A protein surface that mixes greasy, aromatic and charged side chains poses a chemical problem: a binder must cover the nonpolar parts while compensating any polar group that it cuts off from water. The site here is such a surface, built from the helices, strand and loops of a Fis family transcriptional regulator from Alteromonadales. The binder is a 92-residue minibinder.

Target sequence: MRKTDKKLDNNIRKILNEVCETALSQVEGFIWLTHQVSYDNFPETLYIMCAFEFNNDLDEAKRLKKDKLISDLICKKLAHINIKIKADKQVGFDTQQNCDSQNNGNWLQRLKLKR

Starting binder: MNKKEKYKEVKKIIKKNPEKALEIAKELFEESPKSLEAVKLFGESLINAPGPKSKSSDARKVLGSIEDMMEIFGAQKEKLKKLKKAIELLLQ

Here is the predicted structure of the unmutated complex.
Amino acid sequence: MRKTDKKLDNNIRKILNEVCETALSQVEGFIWLTHQVSYDNFPETLYIMCAFEFNNDLDEAKRLKKDKLISDLICKKLAHINIKIKADKQVGFDTQQNCDSQNNGNWLQRLKLKR
Amino acid sequence: MNKKEKYKEVKKIIKKNPEKALEIAKELFEESPKSLEAVKLFGESLINAPGPKSKSSDARKVLGSIEDMMEIFGAQKEKLKKLKKAIELLLQ
Repeated sequence: MRKTDKKLDNNIRKILNEVCETALSQVEGFIWLTHQVSYDNFPETLYIMCAFEFNNDLDEAKRLKKDKLISDLICKKLAHINIKIKADKQVGFDTQQNCDSQNNGNWLQRLKLKR
Repeated sequence: MNKKEKYKEVKKIIKKNPEKALEIAKELFEESPKSLEAVKLFGESLINAPGPKSKSSDARKVLGSIEDMMEIFGAQKEKLKKLKKAIELLLQ
């Protein structure tokens, strides 16, 4: 990883930590988020995955538009550091319940399949 | 109790009844050992419960899971580091 990519990755991680803390306090059933990126094709390869514990927590969050609250906050904070993403393609939502049933709880495997 | 009810109960009683919280959190971890939430609650319950010698095997399991998860869950890495440090003190 280049020195400039490492600095950029640190800035992205700091921003996403802020989003994660906000979502933990405001969105029922949200548990964590993470990102994947290849700096060879940035920012198009930046993908943020937001995880809920249960499927019904995510369904309820979508009904209350709390998924949009999270994705809008991600886009807003990244824009402050001149990173523009397309939320409909670059922010995803998933559940621990589905990871358990479909991937035996293996998030490394599941995240590789998603992007 | 179903799994969702178990999560709520642990969070409700983790400080009021730490031995009961530990029992339930251990069940959750055994049911979903790769769940970040299960690992966090089991680790927190180990810290809050009395009797550190009876917890050494469980503490080692949680430490292993935390290390695996820090590579995946970058947004929570600092919280996981703090939890790891507290559990390591249980093994001293």

The structures are computer models, and every effect is calculated from interface scores rather than measured in an experiment. Each trial makes replacements in the binder and is compared with the baseline, the best design up to that point.

Problem: Trial 1 makes Gly74→Thr in the loop after the binder's fourth helix. How does it compare with the start?

Solution: The modelled interaction gets much stronger, and Thr74 enters the baseline. Glycine only grazes target Arg13 and Thr34. Threonine nestles among target Arg13, Leu16, Leu33, Thr34 and His35, pairs its backbone with that of Leu33, and hydrogen-bonds to both the backbone and side chain of His35. Its methyl and hydroxyl groups probably suit a niche that is partly greasy and partly polar.

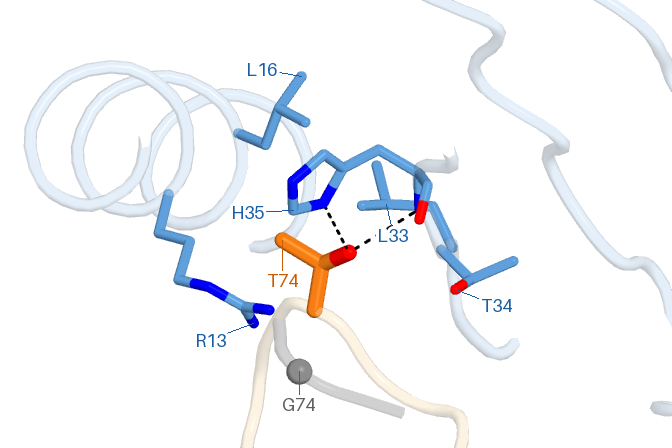
Gly74→Thr with target Arg13, Leu16 and Leu33 to His35; the old side chain is gray, the new one orange and the target's residues blue. Only one of the repeated predictions is pictured each time, with dashes for its possible hydrogen bonds; a bond that most other predictions lack is treated as absent in the text.

Problem: What follows from Ala75→Pro, next along that loop, in trial 2?

Solution: The design ranks far lower. Proline keeps alanine's contacts with target Asn17 and Cys20 and adds Leu16 and Leu33, but binder Thr74 loses those same leucines and its backbone hydrogen bond to Leu33. The rigid ring seems to displace its neighbour.

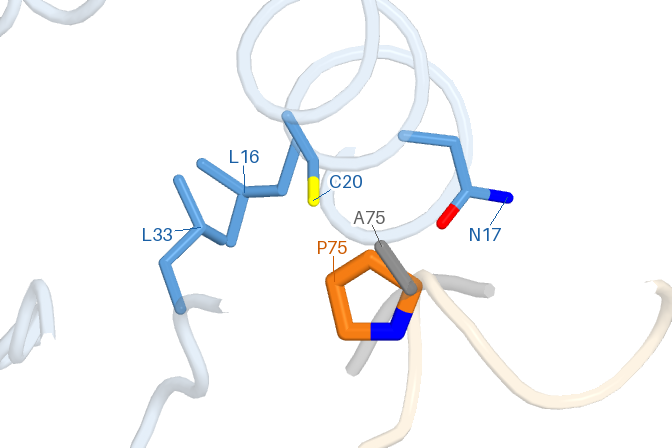
Ala75→Pro with target Leu16, Asn17, Cys20 and Leu33.

Problem: Trial 3 combines Glu37→Gln in the third helix with Met70→Leu in the fourth. Where does it rank?

Solution: It ranks higher, and both replacements are carried forward. Glu37 hardly reaches target Ile31 and Glu53, whereas Gln37 rests on Ile31 and hydrogen-bonds to Glu53, which binder Tyr7 releases. Removing a negative charge near an acid plausibly helps. Position 70 has no stable target contact either way, but its share cannot be separated.

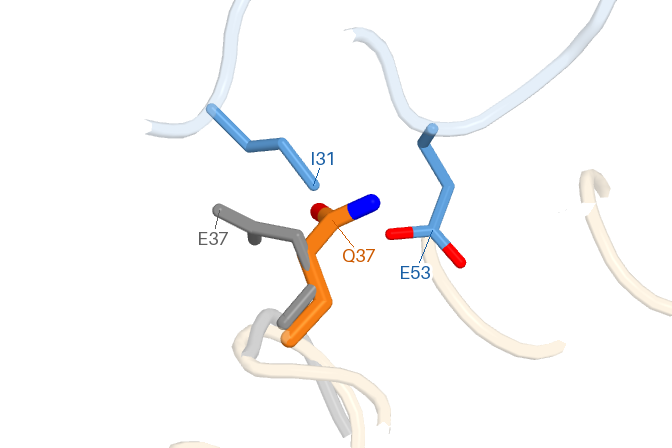
Glu37→Gln with target Ile31 and Glu53.

Problem: How does the loop respond to Thr74→Leu with Ala75→Ser in trial 4?

Solution: The predicted interaction gets weaker. Leu74 merely brushes the niche and makes none of threonine's hydrogen bonds. Ser75 gives up target Asn17 and bonds to the backbone of Leu33, which apparently does not make up the loss.

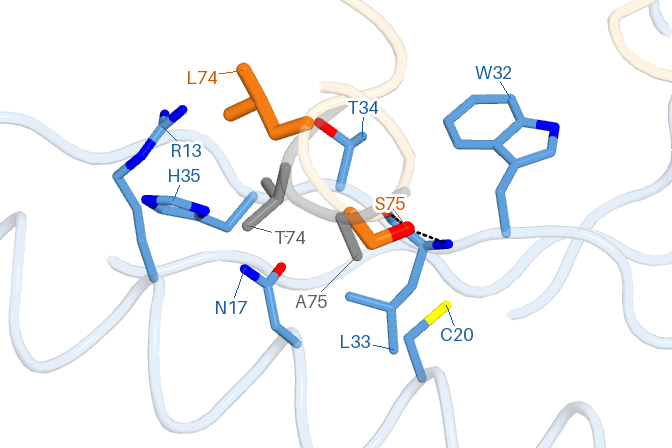
Thr74→Leu and Ala75→Ser with target Arg13, Asn17, Cys20 and Trp32 to His35.

Problem: Trial 5 pairs Lys3→Phe in the first helix with Gln37→His. What happens?

Solution: The variant is far inferior by the score, and the model cannot place it reliably. In the baseline, Lys3 touches target Phe54, and Gln37 meets target Ile31 and Glu53. With no dependable new contacts to compare, neither replacement can be singled out.

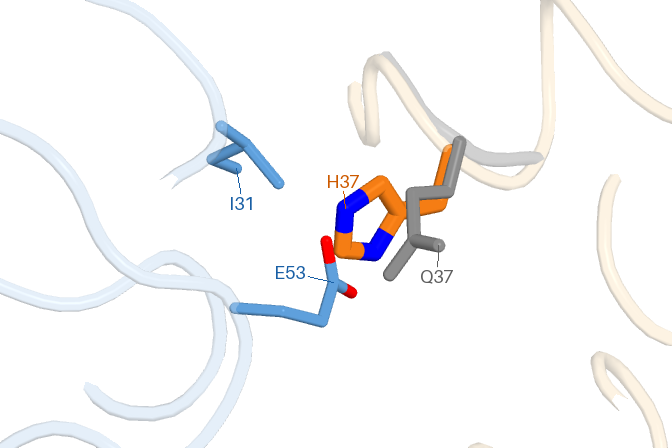
Gln37→His, laid onto the earlier design's pose, with target Ile31 and Glu53.

Problem: What does Ser65→Leu, in the fourth helix, do in trial 6?

Solution: The ranking is essentially unchanged, so the baseline stays. Neither residue keeps in touch with the target, and the added greasy surface presumably has nothing there to cover.

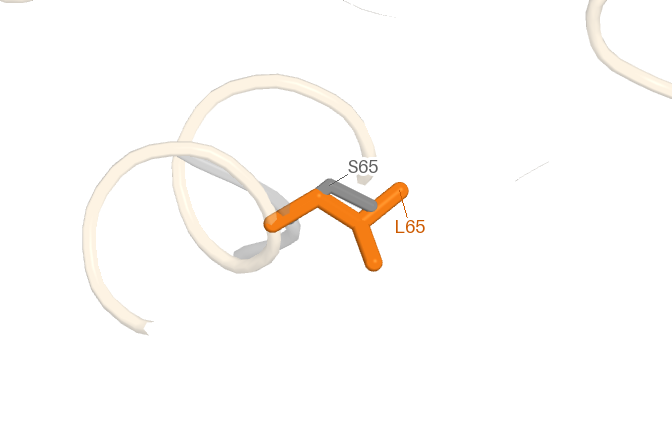
Ser65→Leu, with no target residue close enough to be drawn.

Problem: Trial 7 makes Ser35→Arg in the loop before the third helix. How does it fare?

Solution: It ranks far worse, with no trustworthy binding arrangement. Binder Ser35 hydrogen-bonds to target Glu53 and lies against Gln96. Arginine might seem a natural partner for the acid, but it may be too bulky for this spot.

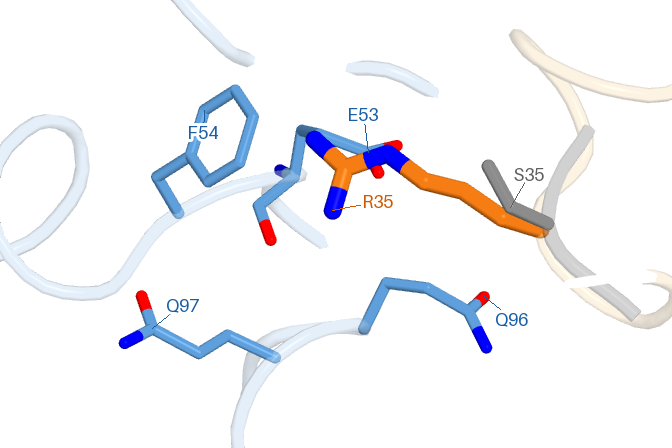
Ser35→Arg, laid onto the earlier design's pose, with target Glu53, Phe54, Gln96 and Gln97.

Problem: What is the effect of Gln37→Glu with Thr74→Gly in trial 8?

Solution: The modelled interaction gets much weaker. Glu37 still touches target Ile31 but loses the bond to Glu53, and Gly74 forfeits threonine's packing and hydrogen bonds. Binder Tyr7 regains target Glu53, yet Leu70, the only remaining difference from the start, evidently cannot sustain the earlier gains.

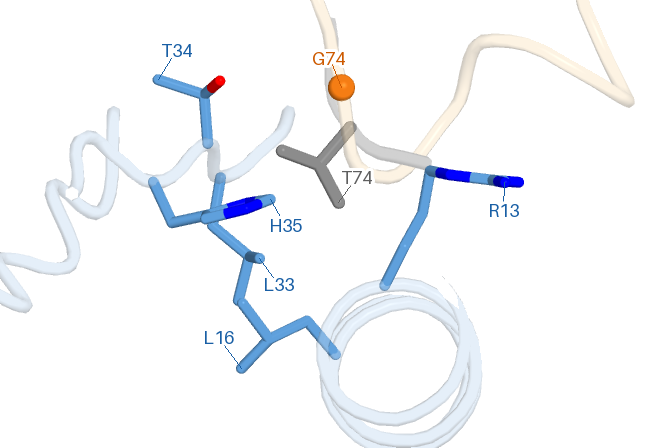
Thr74→Gly with target Arg13, Leu16 and Leu33 to His35.

Problem: Trial 9 tests Lys4→Glu in the first helix with Ala75→Arg. How do they compare with the baseline?

Solution: The pair ranks far lower and yields no reliable placement. Baseline Lys4 touches target Phe54 and forms a salt bridge with Asp57, while Ala75 sits against target Asn17 and Cys20. Charge repulsion at position 4 and crowding at 75 are both possible causes.

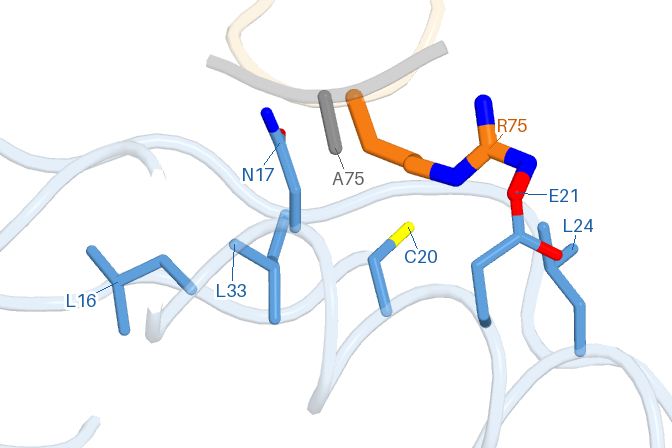
Ala75→Arg with target Leu16, Asn17, Cys20, Glu21, Leu24 and Leu33.

Problem: What comes of Lys3→Arg with Lys40→Phe, in the third helix, in trial 10?

Solution: The design is superior by the score, and both replacements join the baseline. Arg3 touches target Phe54 as lysine does, and position 40 has no lasting target contact before or after, so direct contacts do not explain the gain. Elsewhere, binder Tyr7 recovers its hydrogen bond to target Glu53, and the backbone of binder Lys34 bonds to target Gln96.

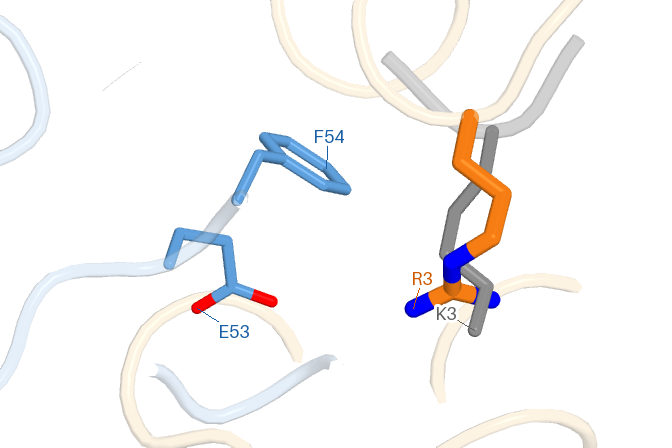
Lys3→Arg with target Glu53 and Phe54.

Problem: Trial 11 joins Lys4→Phe to Phe73→Leu, in the loop after the fourth helix. What is the outcome?

Solution: It ranks about level, and the baseline is retained. The binder shifts: Phe4 leaves target Phe54 and Asp57 for Ser25 through Glu28, while Leu73 keeps phenylalanine's contact with target Trp32. Binder Tyr7 loses its partners, but Arg3 takes over the salt bridge to target Asp57, so losses and gains may cancel.

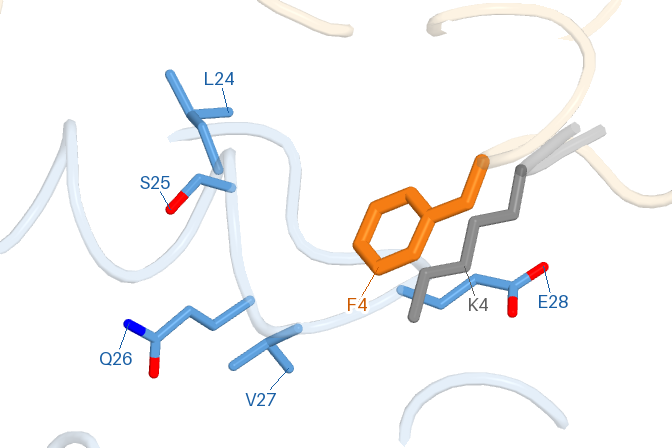
Lys4→Phe, with the old binder laid onto the new pose, beside target Leu24 to Glu28.

Problem: How do Lys4→Ile and Phe73→Trp perform in trial 12?

Solution: They rank far worse. The binder again shifts, taking Ile4 to target Gln26 through Glu28. Trp73 makes a backbone hydrogen bond to target Thr34 but loses Trp32, while binder Arg3 and Tyr7 let go of target Phe54 and Glu53, respectively. The larger ring may fit poorly, though its effect is not isolated.

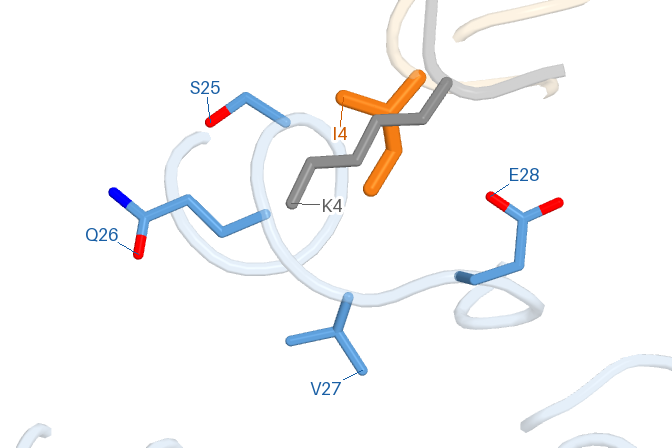
Lys4→Ile, with the old binder laid onto the new pose, beside target Ser25 to Glu28.

Problem: Trial 13 couples Gln37→Tyr with Thr74→Gly. Which way does the prediction go?

Solution: The modelled interaction gets weaker. Tyr37 keeps target Ile31 and also leans on Glu53, but Gly74 only skims target Leu33 and Thr34. Emptying threonine's niche is the likelier cause, given trial 1.

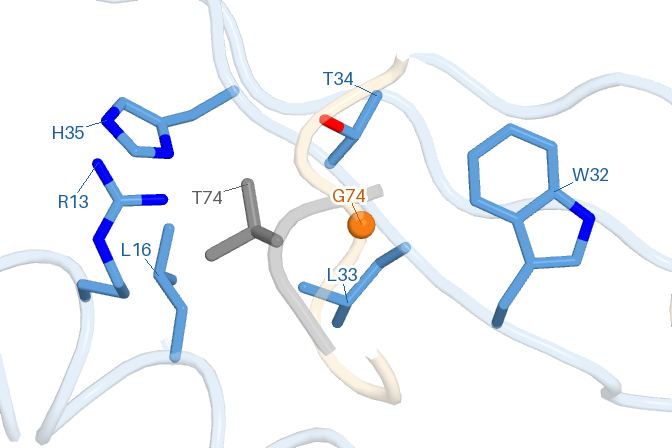
Thr74→Gly with target Arg13, Leu16 and Trp32 to His35.

Problem: Where do Thr74→Leu and Gln76→Ser, both in the same loop, leave trial 14?

Solution: It is inferior by the score. Leu74 lies against target Trp32 and makes a backbone bond to Thr34, but the bonds to Leu33 and His35 are gone. Ser76 lacks glutamine's hydrogen bond to the backbone of target Ile31, probably because it is too short. Either loss could matter.

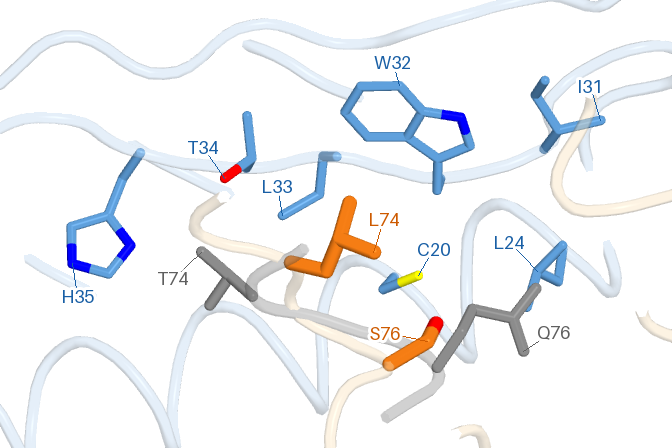
Thr74→Leu and Gln76→Ser with target Cys20, Leu24 and Ile31 to His35.

Problem: Trial 15 makes Tyr7→Phe in the first helix, along with Ala75→Asn. What results?

Solution: The design ranks far lower. Phe7 still touches target Glu53 and Phe54 but has no hydroxyl to bond with the acid. Asn75 hydrogen-bonds to target Asn17 and Thr34, at the expense of alanine's close packing and its backbone pairing with Leu33 in this baseline. Binder Thr74 also loses target Arg13, suggesting a disturbed loop.

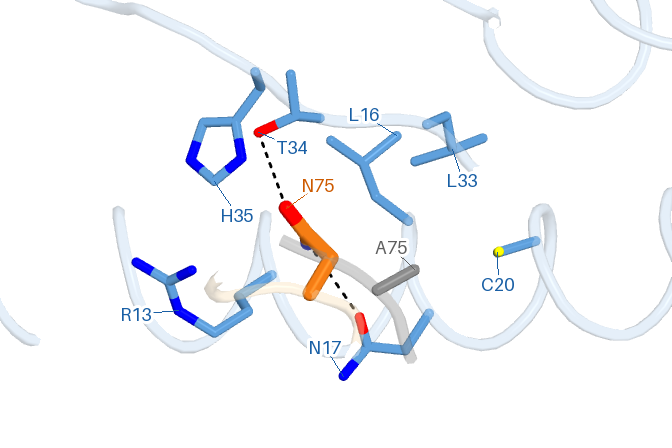
Ala75→Asn with target Arg13, Leu16, Asn17, Cys20 and Leu33 to His35.

Problem: What does Arg3→Gln do on its own in trial 16?

Solution: The predicted interaction holds roughly steady, and Arg3 stays. Glutamine touches target Phe54 just as arginine does, and binder Gln37 regains a bond to target Glu53. A positive charge at position 3 therefore appears dispensable.

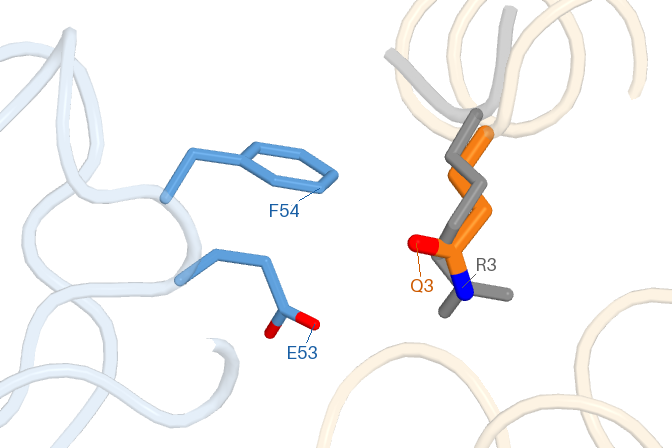
Arg3→Gln with target Glu53 and Phe54.

Problem: Trial 17 combines Tyr7→Ile with Ala75→Arg. How does it rank?

Solution: It ranks far worse. Ile7 keeps target Phe54 but loses Glu53. Arg75 hydrogen-bonds to target Asn17, His35 and the Leu33 backbone, yet gives up Cys20, and binder Ile72 loses target Trp32 and its backbone bond to Thr34. The new bonds seem to come at the cost of the surrounding fit.

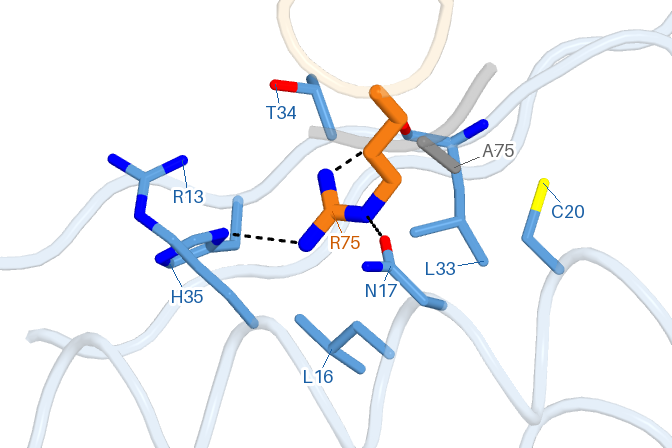
Ala75→Arg with target Arg13, Leu16, Asn17, Cys20 and Leu33 to His35.

Problem: What follows from Ser35→His with Thr74→Ser in trial 18?

Solution: The modelled interaction gets much weaker. The binder's new histidine keeps the bond to target Glu53 but trades Gln96 for Ile31, and binder Arg3 and Tyr7 lose target Phe54. Ser74 still hydrogen-bonds to target His35 but, lacking threonine's methyl, no longer reaches Leu16 or Leu33. Both replacements may contribute.

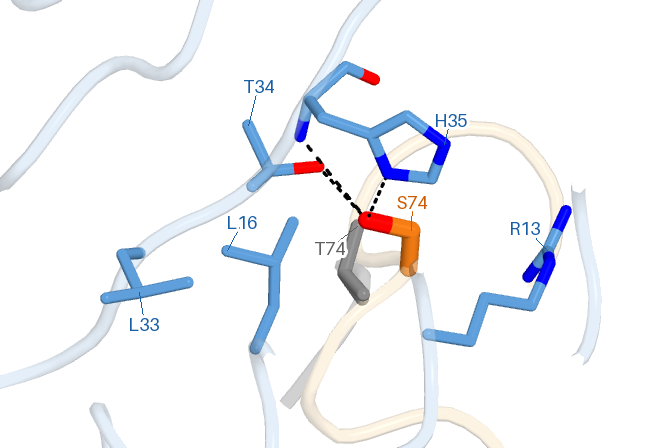
Thr74→Ser with target Arg13, Leu16 and Leu33 to His35.

Problem: Trial 19 pairs Lys34→Glu, in the loop before the third helix, with Ala75→Leu. How does it fare?

Solution: The variant is far inferior by the score. Binder Glu34 stays against target Gly105 but loses the backbone bond to Gln96. Leu75 moves from target Asn17 and Cys20 toward Arg13 and Leu16 and stops pairing with the Leu33 backbone. Binder Thr74 loses target Leu16, which suggests that leucine crowds it.

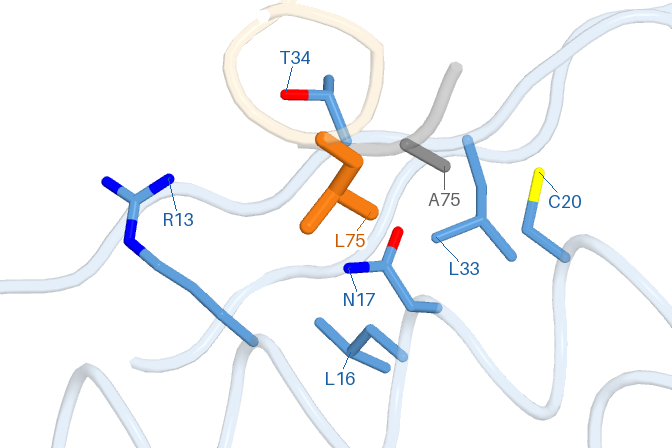
Ala75→Leu with target Arg13, Leu16, Asn17, Cys20, Leu33 and Thr34.

The best design overall is that of trial 10, carrying Lys3→Arg, Glu37→Gln, Lys40→Phe, Met70→Leu and Gly74→Thr. It ranks far higher than the start, and its interface is predicted with confidence.

Final binder: MNRKEKYKEVKKIIKKNPEKALEIAKELFEESPKSLQAVFLFGESLINAPGPKSKSSDARKVLGSIEDMLEIFTAQKEKLKKLKKAIELLLQ

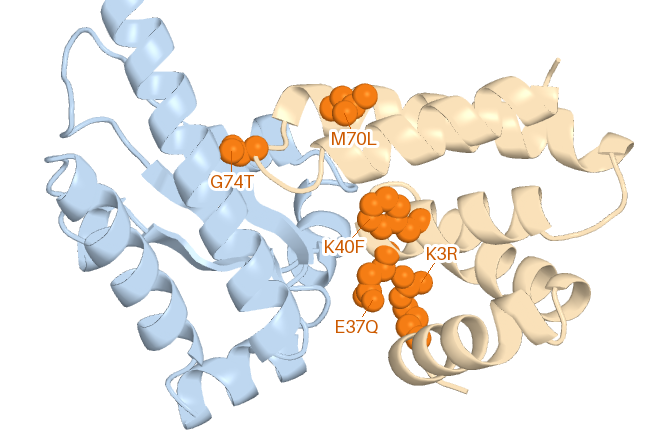
The whole final complex, with the target pale blue, the binder pale orange and side chains that differ from the start as orange spheres.

The predictions favor, above all, a close fit of binder residues 72 to 76 along the target strand from Ile31 to His35. Threonine at 74 has the clearest support, supplying both nonpolar packing and hydrogen bonds; every variant with glycine, leucine or serine there ranks lower. Position 75 appears to need small alanine, although only proline is tested alone. Beside them, Ile72 and Phe73 cover target Trp32, and Gln76 reaches the target's backbone.

Around target Glu53 and Phe54, the models favor a small polar serine at binder position 35, a neutral residue such as glutamine at 37 and hydroxyl-bearing tyrosine at 7, though the evidence for the last two comes from paired replacements. Position 3 accepts arginine or glutamine, and Lys4 offers a salt bridge to target Asp57 that a shifted binder can make from position 3 instead. The predictions argue against proline or bulk at 75, large side chains at 35, and new contacts that displace the loop from the target strand.